User: The target is alpha-amylase inhibitor Paim-1 from Streptomyces olivaceoviridis: ASEPAPACVVMYESWRYTTAANNCADTVSVSVAYQDGATGPCATLPPGAVTTVGEGYLGEHGHPDHLALCPSS

The starting antibody Fv is: VH: QVQLVQSGAEVKKPGASVKVSCKAFGYLNDDTGIHWVRQAPGQGLEWVGWIIIGKGDTNYAQKFQGRVTMTRDTSISTAYMELSRLRSDDTAVYYCARESDTGLYFGIWGQGTMVTVSS VL: DIQMTQSPSSVSASVGDRVTIACRASESIKNVLNWYQQRPGKAPQLLIYAASLLQSGVPSRFSGSGSGTDFTLTINSLQPEDFATYYCQQAYIEPSTFGGGTKLEIK

Computed backbone of the complex, before any changes:
Amino acid sequence: ASEPAPACVVMYESWRYTTAANNCADTVSVSVAYQDGATGPCATLPPGAVTTVGEGYLGEHGHPDHLALCPSS
Amino acid sequence: QVQLVQSGAEVKKPGASVKVSCKAFGYLNDDTGIHWVRQAPGQGLEWVGWIIIGKGDTNYAQKFQGRVTMTRDTSISTAYMELSRLRSDDTAVYYCARESDTGLYFGIWGQGTMVTVSS
Amino acid sequence: DIQMTQSPSSVSASVGDRVTIACRASESIKNVLNWYQQRPGKAPQLLIYAASLLQSGVPSRFSGSGSGTDFTLTINSLQPEDFATYYCQQAYIEPSTFGGGTKLEIK
Repeated sequence: ASEPAPACVVMYESWRYTTAANNCADTVSVSVAYQDGATGPCATLPPGAVTTVGEGYLGEHGHPDHLALCPSS
Repeated sequence: QVQLVQSGAEVKKPGASVKVSCKAFGYLNDDTGIHWVRQAPGQGLEWVGWIIIGKGDTNYAQKFQGRVTMTRDTSISTAYMELSRLRSDDTAVYYCARESDTGLYFGIWGQGTMVTVSS
Repeated sequence: DIQMTQSPSSVSASVGDRVTIACRASESIKNVLNWYQQRPGKAPQLLIYAASLLQSGVPSRFSGSGSGTDFTLTINSLQPEDFATYYCQQAYIEPSTFGGGTKLEIK
């Protein structure tokens, strides 16, 4: 339900950044869930936002797995 | 608007070294990654490595480990790539490219520097 | 290293044609694939990033699709300025690697 982010929130990976694009109609709060089990900080994305939400795959936690919903602040 | 201007063409003998510069004009933050990509005549593109301008962190393709050194001079917004122990198959155009703000692609490319290695 | 296989290596086409270029990765790269156009004597220019997103200023006749291992670049209604070499690039795993290129020639 609230665990994974909706499909309209798209995750893009790169070597130094993980980026989220909120293509949903509503504001969504997400964090990166990494393949090693770590999670990034919660970021609040207004509709249309494209912003860095965590380290990329060369970072401490390797490749991200997915974006997850998180409570805002 | 960022523009990358590279140093001029070089002709080298096998065994020598070459150092190519890439000067950025316009805004460039400390987090900017500068990548180096080469293209042998009539051939495709080959990634060499990257340097982060502010920190100076580098990462090289395994093929070039031990022969390539990437440095920068932040005071003049310039990145450098030095390739040592040159051989004829290092003949190529060497491009520098700035990664986008999201790191997803190479949005701005230098004009290229032809390095010719001939005996 | 991830091998990127492009096909065809060259294609001959007429203005107005629809052209499709394929790129296959040797293992999954999710959607971390870019397409570049290179005109003779020039540096590559980005067309498509993240498999399907058009770079600003790129005509809408260009489109990209695919995920995982199989990707395509499509040019609808080919224009004279589209005759160039096209490269795919994976940026998912270092070293970043490029396809061998597809040369698009006028018929």

Where is the site?

Expert: It spans target strand residues Y12, E13, Y17, T19 and V50 to T52, and loop residues S14, W15, R16, Y57, L58 and H63. Antibody residues are marked heavy or light and numbered sequentially along each chain. All structures and binding outcomes here are computed, not measured. Each candidate is compared with the template, the best design so far.

User: What does heavy G33L do in CDR-H1?

Expert: The starting Fv has no reliable placement, so the glycine's contacts are unknown. Computed binding goes up, and this candidate becomes the template. The leucine rests against target W15 and R16, probably supplying nonpolar surface that glycine lacks.

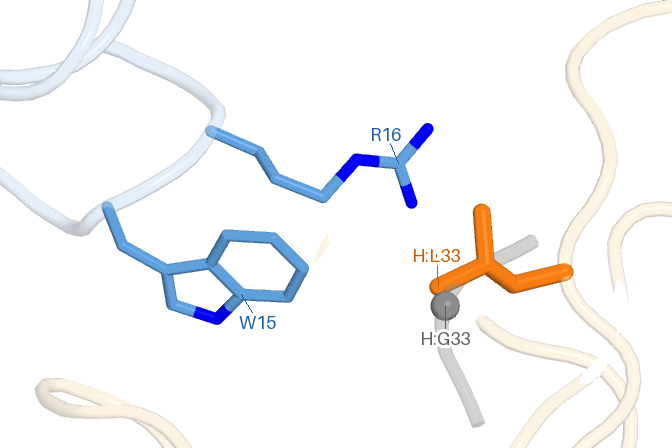
Heavy G33L beside target W15 and R16, with the old residue gray, the new one orange and target residues blue. Only one of the repeated predictions is pictured each time, with dashes for its possible hydrogen bonds; the description keeps to bonds found in a majority of the models.

User: And heavy D101Y with light I93V?

Expert: Heavy D101 in CDR-H3 grazes target Y17 and T52; light I93 in CDR-L3 grazes W15 and Y57. The pair is predicted to weaken binding greatly and is dropped. No dependable complex emerges, which such marginal contacts do not explain.

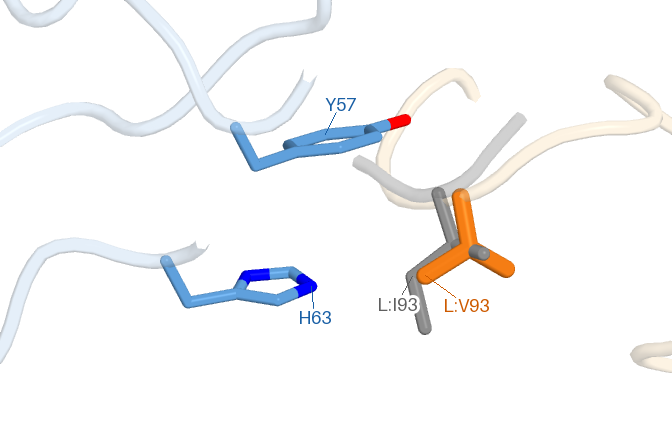
Light I93V near target Y57 and H63, with the old binder overlaid on the new model.

User: What about heavy L104T?

Expert: This CDR-H3 leucine lies against target T19. Computed binding goes down sharply, so leucine stays. The Fv's placement becomes uncertain, perhaps because threonine is too short and polar to cover that strand.

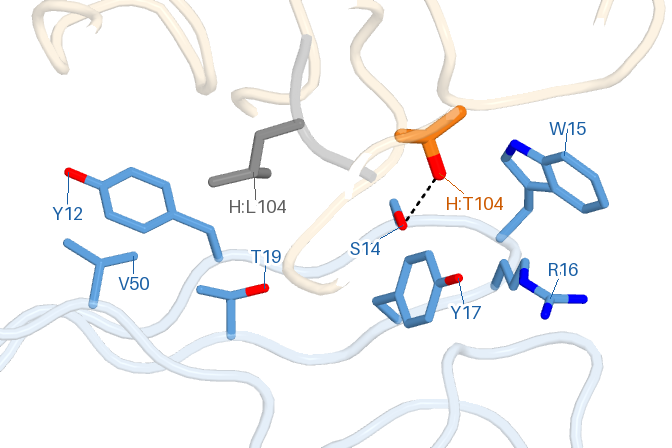
Heavy L104T with target residues including Y12, Y17 and T19.

User: Light V32I with light E94P?

Expert: Light V32 in CDR-L1 just reaches target E13, while light E94 in CDR-L3 leans on W15. These substitutions are predicted to strengthen binding, and both enter the template. Isoleucine covers target Y12 and E13, and proline keeps the W15 contact. Light Y92 gains a hydrogen bond to E13 but loses its backbone bond with W15. Longer reach or the removal of a charge could be responsible.

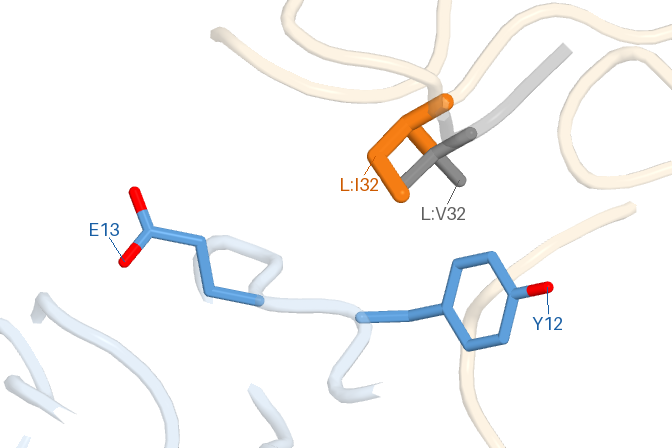
Light V32I beside target Y12 and E13.

User: How do heavy T32S and light I29V fare?

Expert: Neither original residue, in CDR-H1 and CDR-L1 respectively, touches the target consistently. Computed binding goes down slightly, and the template stands. The replacements also lack steady contacts. Heavy D101 gains a backbone hydrogen bond to target T52 and heavy T102 meets V50, so the contacts leave the dip unexplained.

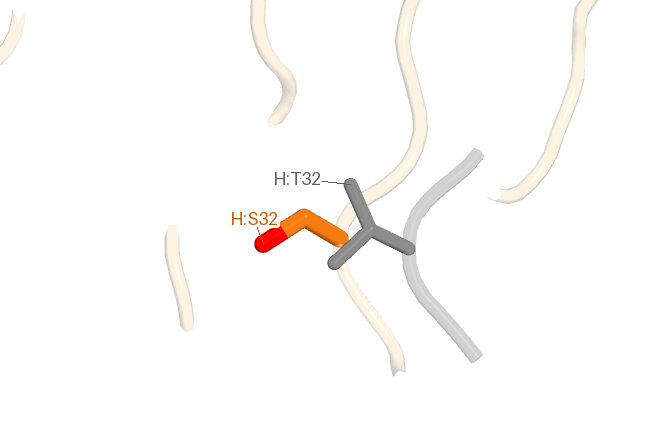
Heavy T32S, with no target residue close enough to draw.

User: What about heavy E99W and T102Q in CDR-H3?

Expert: Heavy E99 forms a salt bridge with target R16, and heavy T102 sits against T19 and T51. Predicted binding is far weaker, so neither is kept. The candidate has no convincing placement; losing the charge pair, crowding the strands, or both may be the cause.

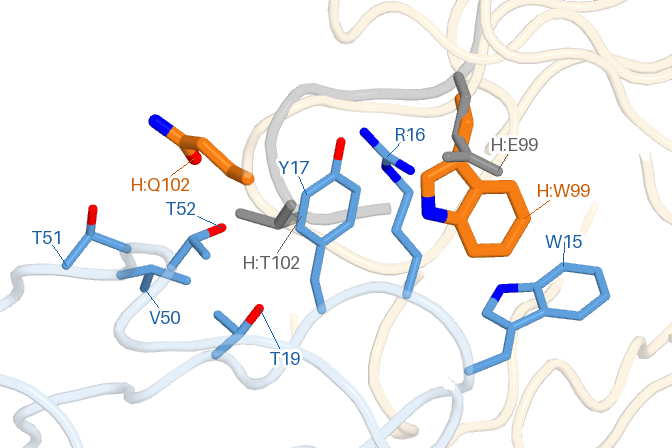
Heavy E99W and T102Q with target residues including R16, T19 and T51.

User: Heavy G103L with light L53M and Y92R?

Expert: Heavy G103 in CDR-H3 skims target Y17, and light L53 in CDR-L2 contacts Y12. Light Y92 lies against E13 and Y57, hydrogen bonding to E13 and, through backbone, to Y57. Computed binding drops steeply, leaving the template as it is. No reliable complex forms. Losing the tyrosine or adding bulk at the glycine could hurt, but neither is isolated.

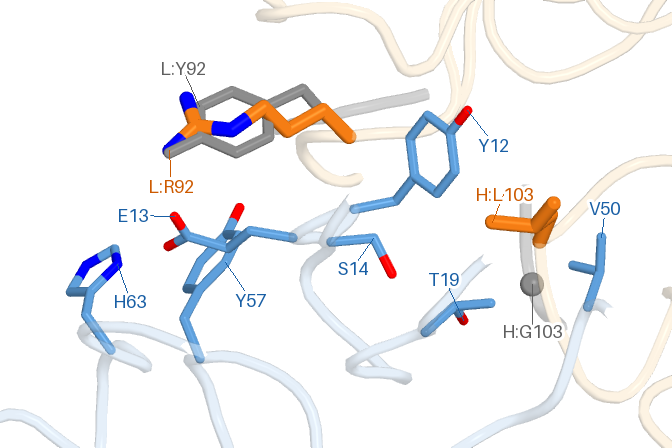
Light Y92R and heavy G103L with target residues including E13, T19 and Y57.

User: What happens with light N31D, I32K and I93L?

Expert: In CDR-L1, light N31 touches target Y12, and light I32 touches Y12 and E13. Light I93 brushes Y57. The set is predicted to weaken binding greatly and is discarded. Lysine hydrogen bonds to E13's backbone and leucine grazes W15, Y57 and L58, but both CDR-L1 positions lose Y12. The heavy chain gains some contacts while losing others, including the R16 salt bridge. Charged residues may suit the Y12 patch poorly.

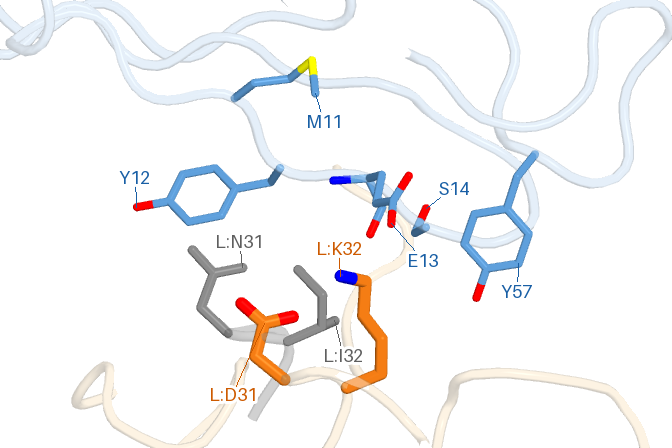
Light I32K and N31D with target residues including Y12 and E13.

User: And heavy D101Y with light P94L?

Expert: Heavy D101 lightly touches target Y17 and T52, and light P94 rests on W15. Computed binding is about level, so the template remains. Tyrosine makes a backbone hydrogen bond to T52, and leucine retains W15. New contacts from heavy H35 and W50 may offset losses that include the R16 salt bridge. Heavy D101Y therefore seems tolerable in this setting.

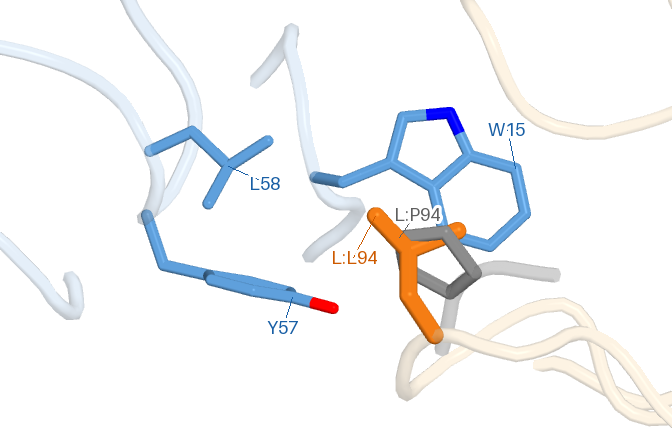
Light P94L near target W15, Y57 and L58.

User: Light L53I with light P94K?

Expert: The originals contact target Y12 and W15, respectively. Predicted binding hardly changes, and neither is adopted. Both contacts persist, lysine also reaches target L58, and backbone hydrogen bonds appear elsewhere. Lysine's hydrocarbon stem may stand in for proline's ring.

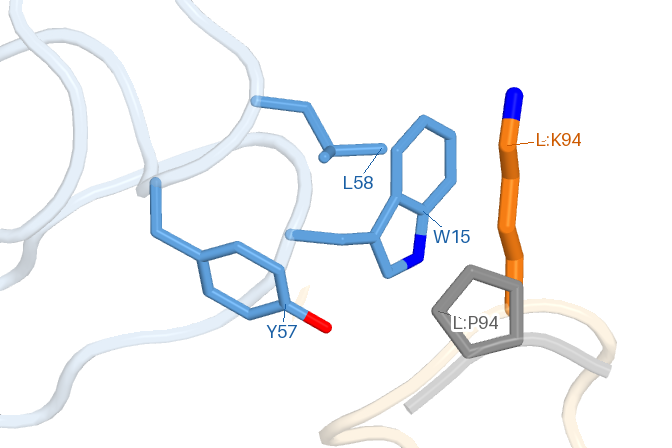
Light P94K near target W15, Y57 and L58.

User: What about light P94E alone?

Expert: The proline lies against target W15. Computed binding goes down sharply, so proline stays. The Fv no longer settles reliably, suggesting that negative charge is unwelcome here. An earlier template does dock with light E94 and V32, however, so context probably matters.

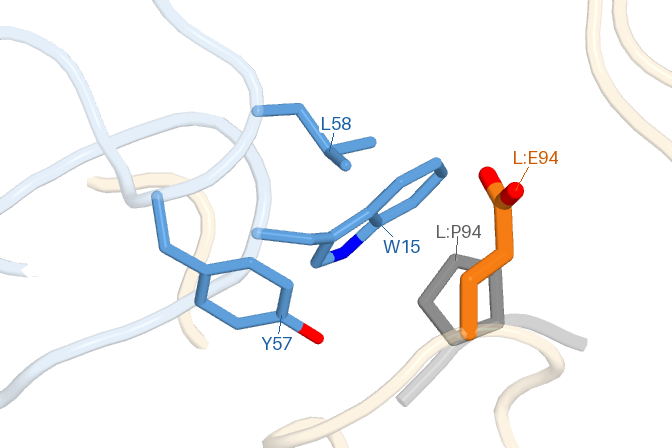
Light P94E near target W15, Y57 and L58.

User: Heavy N29S with light I93S?

Expert: Heavy N29 in CDR-H1 has no lasting contact, and light I93 only brushes target Y57. Computed binding goes up, and both are carried forward. Heavy S29 stays off the target, light S93 skims W15 and Y57, and light Y92 regains its backbone bond with W15. A smaller neighbor may let CDR-L3 settle, though either substitution could contribute.

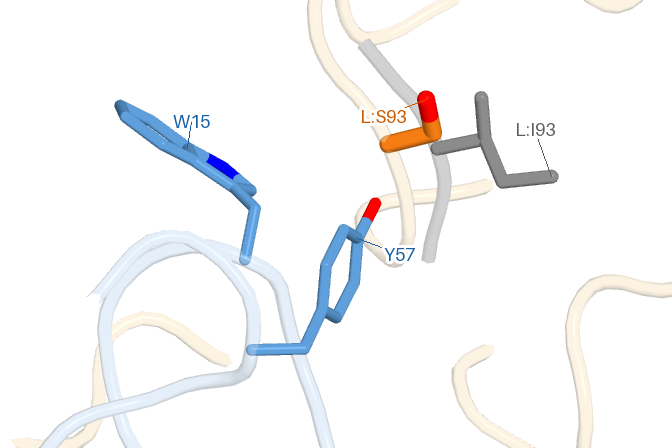
Light I93S near target W15 and Y57.

User: How about light I32K, Y92H and P94W?

Expert: Light I32 covers target Y12 and E13, light Y92 engages E13 through W15 plus Y57, and light P94 meets W15. This candidate is predicted to weaken binding severely and is set aside. Its placement is unreliable, plausibly because so much light-chain packing changes at once.

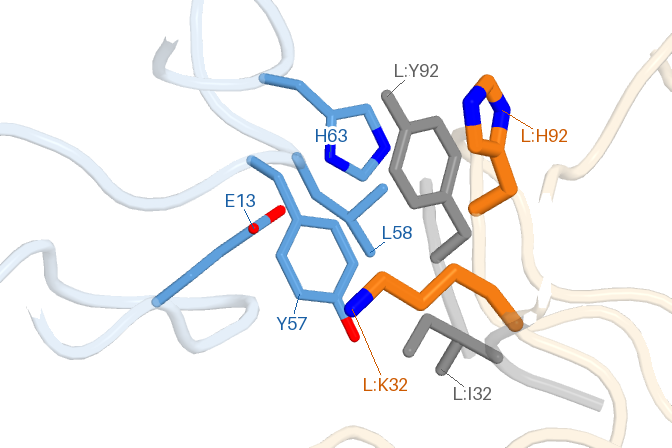
Light Y92H and I32K near target E13 and Y57, with the old binder overlaid on the new model.

User: Light S93F and P94F?

Expert: The serine grazes target W15 and Y57, and the proline rests on W15. Computed binding goes down, so the template holds. The phenylalanines keep those contacts and heavy T102 gains V50, but heavy L33 loses W15. The added bulk may disturb how the chains share that tryptophan.

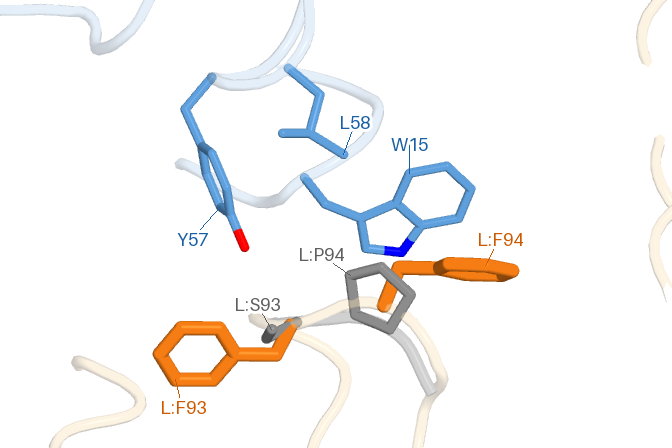
Light S93F and P94F near target W15, Y57 and L58.

User: What do heavy T102M and light P94L do?

Expert: The threonine sits against target T19 and T51, the proline against W15. Predicted binding falls a long way, and neither is retained. Methionine touches T19 and makes a backbone hydrogen bond to S14, while leucine meets W15 and L58. The Fv shifts, gaining heavy-chain contacts but pulling light N31 and I32 off Y12 and heavy L33 off W15. Light P94L is tolerated in another pairing, making methionine the likelier cause.

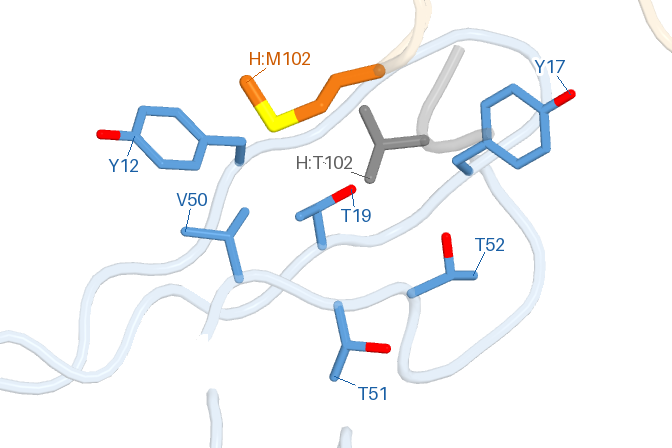
Heavy T102M with target residues including T19 and T51.

User: Light I29V, N31A and A91N?

Expert: Light I29 lacks a steady contact, light N31 touches target Y12, and light A91 in CDR-L3 just reaches S14 and W15. Together they are predicted to strengthen binding, giving a new template. Valine stays off the target, alanine keeps Y12, and asparagine makes a backbone hydrogen bond to S14. Heavy T102 adds one to T19. These bonds may explain the gain, though no substitution is tested alone.

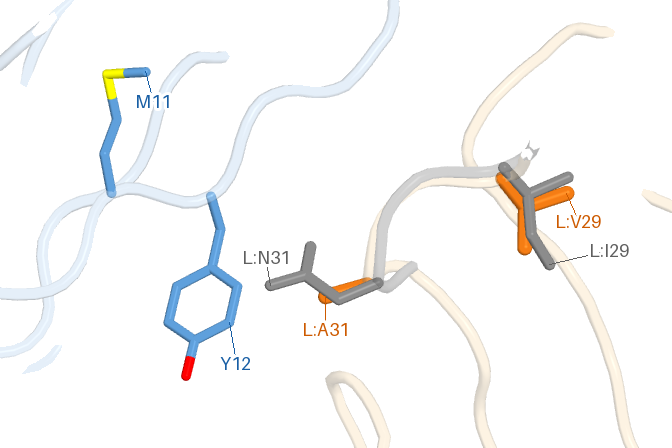
Light N31A and I29V near target M11 and Y12.

User: And heavy D31N?

Expert: This CDR-H1 aspartate has a backbone hydrogen bond to target R16. Computed binding is essentially unchanged, so aspartate stays. Asparagine keeps the bond, suggesting that the charge matters little.

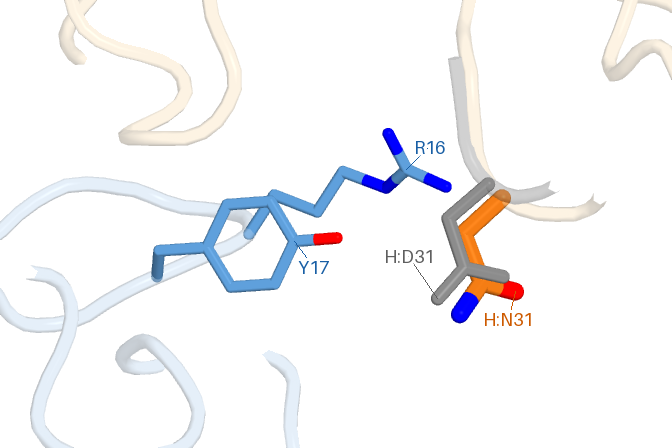
Heavy D31N beside target R16 and Y17.

User: Which design ranks highest, and what does this target want?

Expert: The best carries heavy N29S and G33L with light I29V, N31A, V32I, A91N, I93S and E94P: VH: QVQLVQSGAEVKKPGASVKVSCKAFGYLSDDTLIHWVRQAPGQGLEWVGWIIIGKGDTNYAQKFQGRVTMTRDTSISTAYMELSRLRSDDTAVYYCARESDTGLYFGIWGQGTMVTVSS VL: DIQMTQSPSSVSASVGDRVTIACRASESVKAILNWYQQRPGKAPQLLIYAASLLQSGVPSRFSGSGSGTDFTLTINSLQPEDFATYYCQQNYSPPSTFGGGTKLEIK

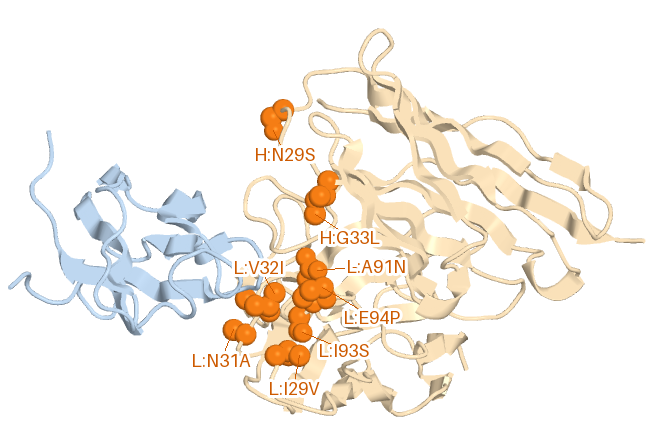
The whole complex, with the target pale blue, the binder pale orange and side chains that differ from the start as orange spheres.

Its predicted binding is far stronger than the start's, with a confidently modelled interface.

The predictions favor nonpolar packing around target W15 from heavy L33, heavy W50 and light P94, and around Y12 from light A31, I32, A50 and L53. Light K30 pairs its positive charge with target E13. Light Y92 supplies an aromatic ring and hydrogen bonds across E13 to W15 and Y57, supported by light N91 at S14. Along the target strands, the models favor compact heavy T102 against T19 and T51 and hydrophobic heavy L104 against T19.

They disfavor threonine at heavy 104 and glutamate at light 94. Evidence from combined substitutions also argues against charges at light 31 and 32, replacing light Y92, paired aromatics at light 93 and 94, and extra bulk at heavy 99, 102 or 103.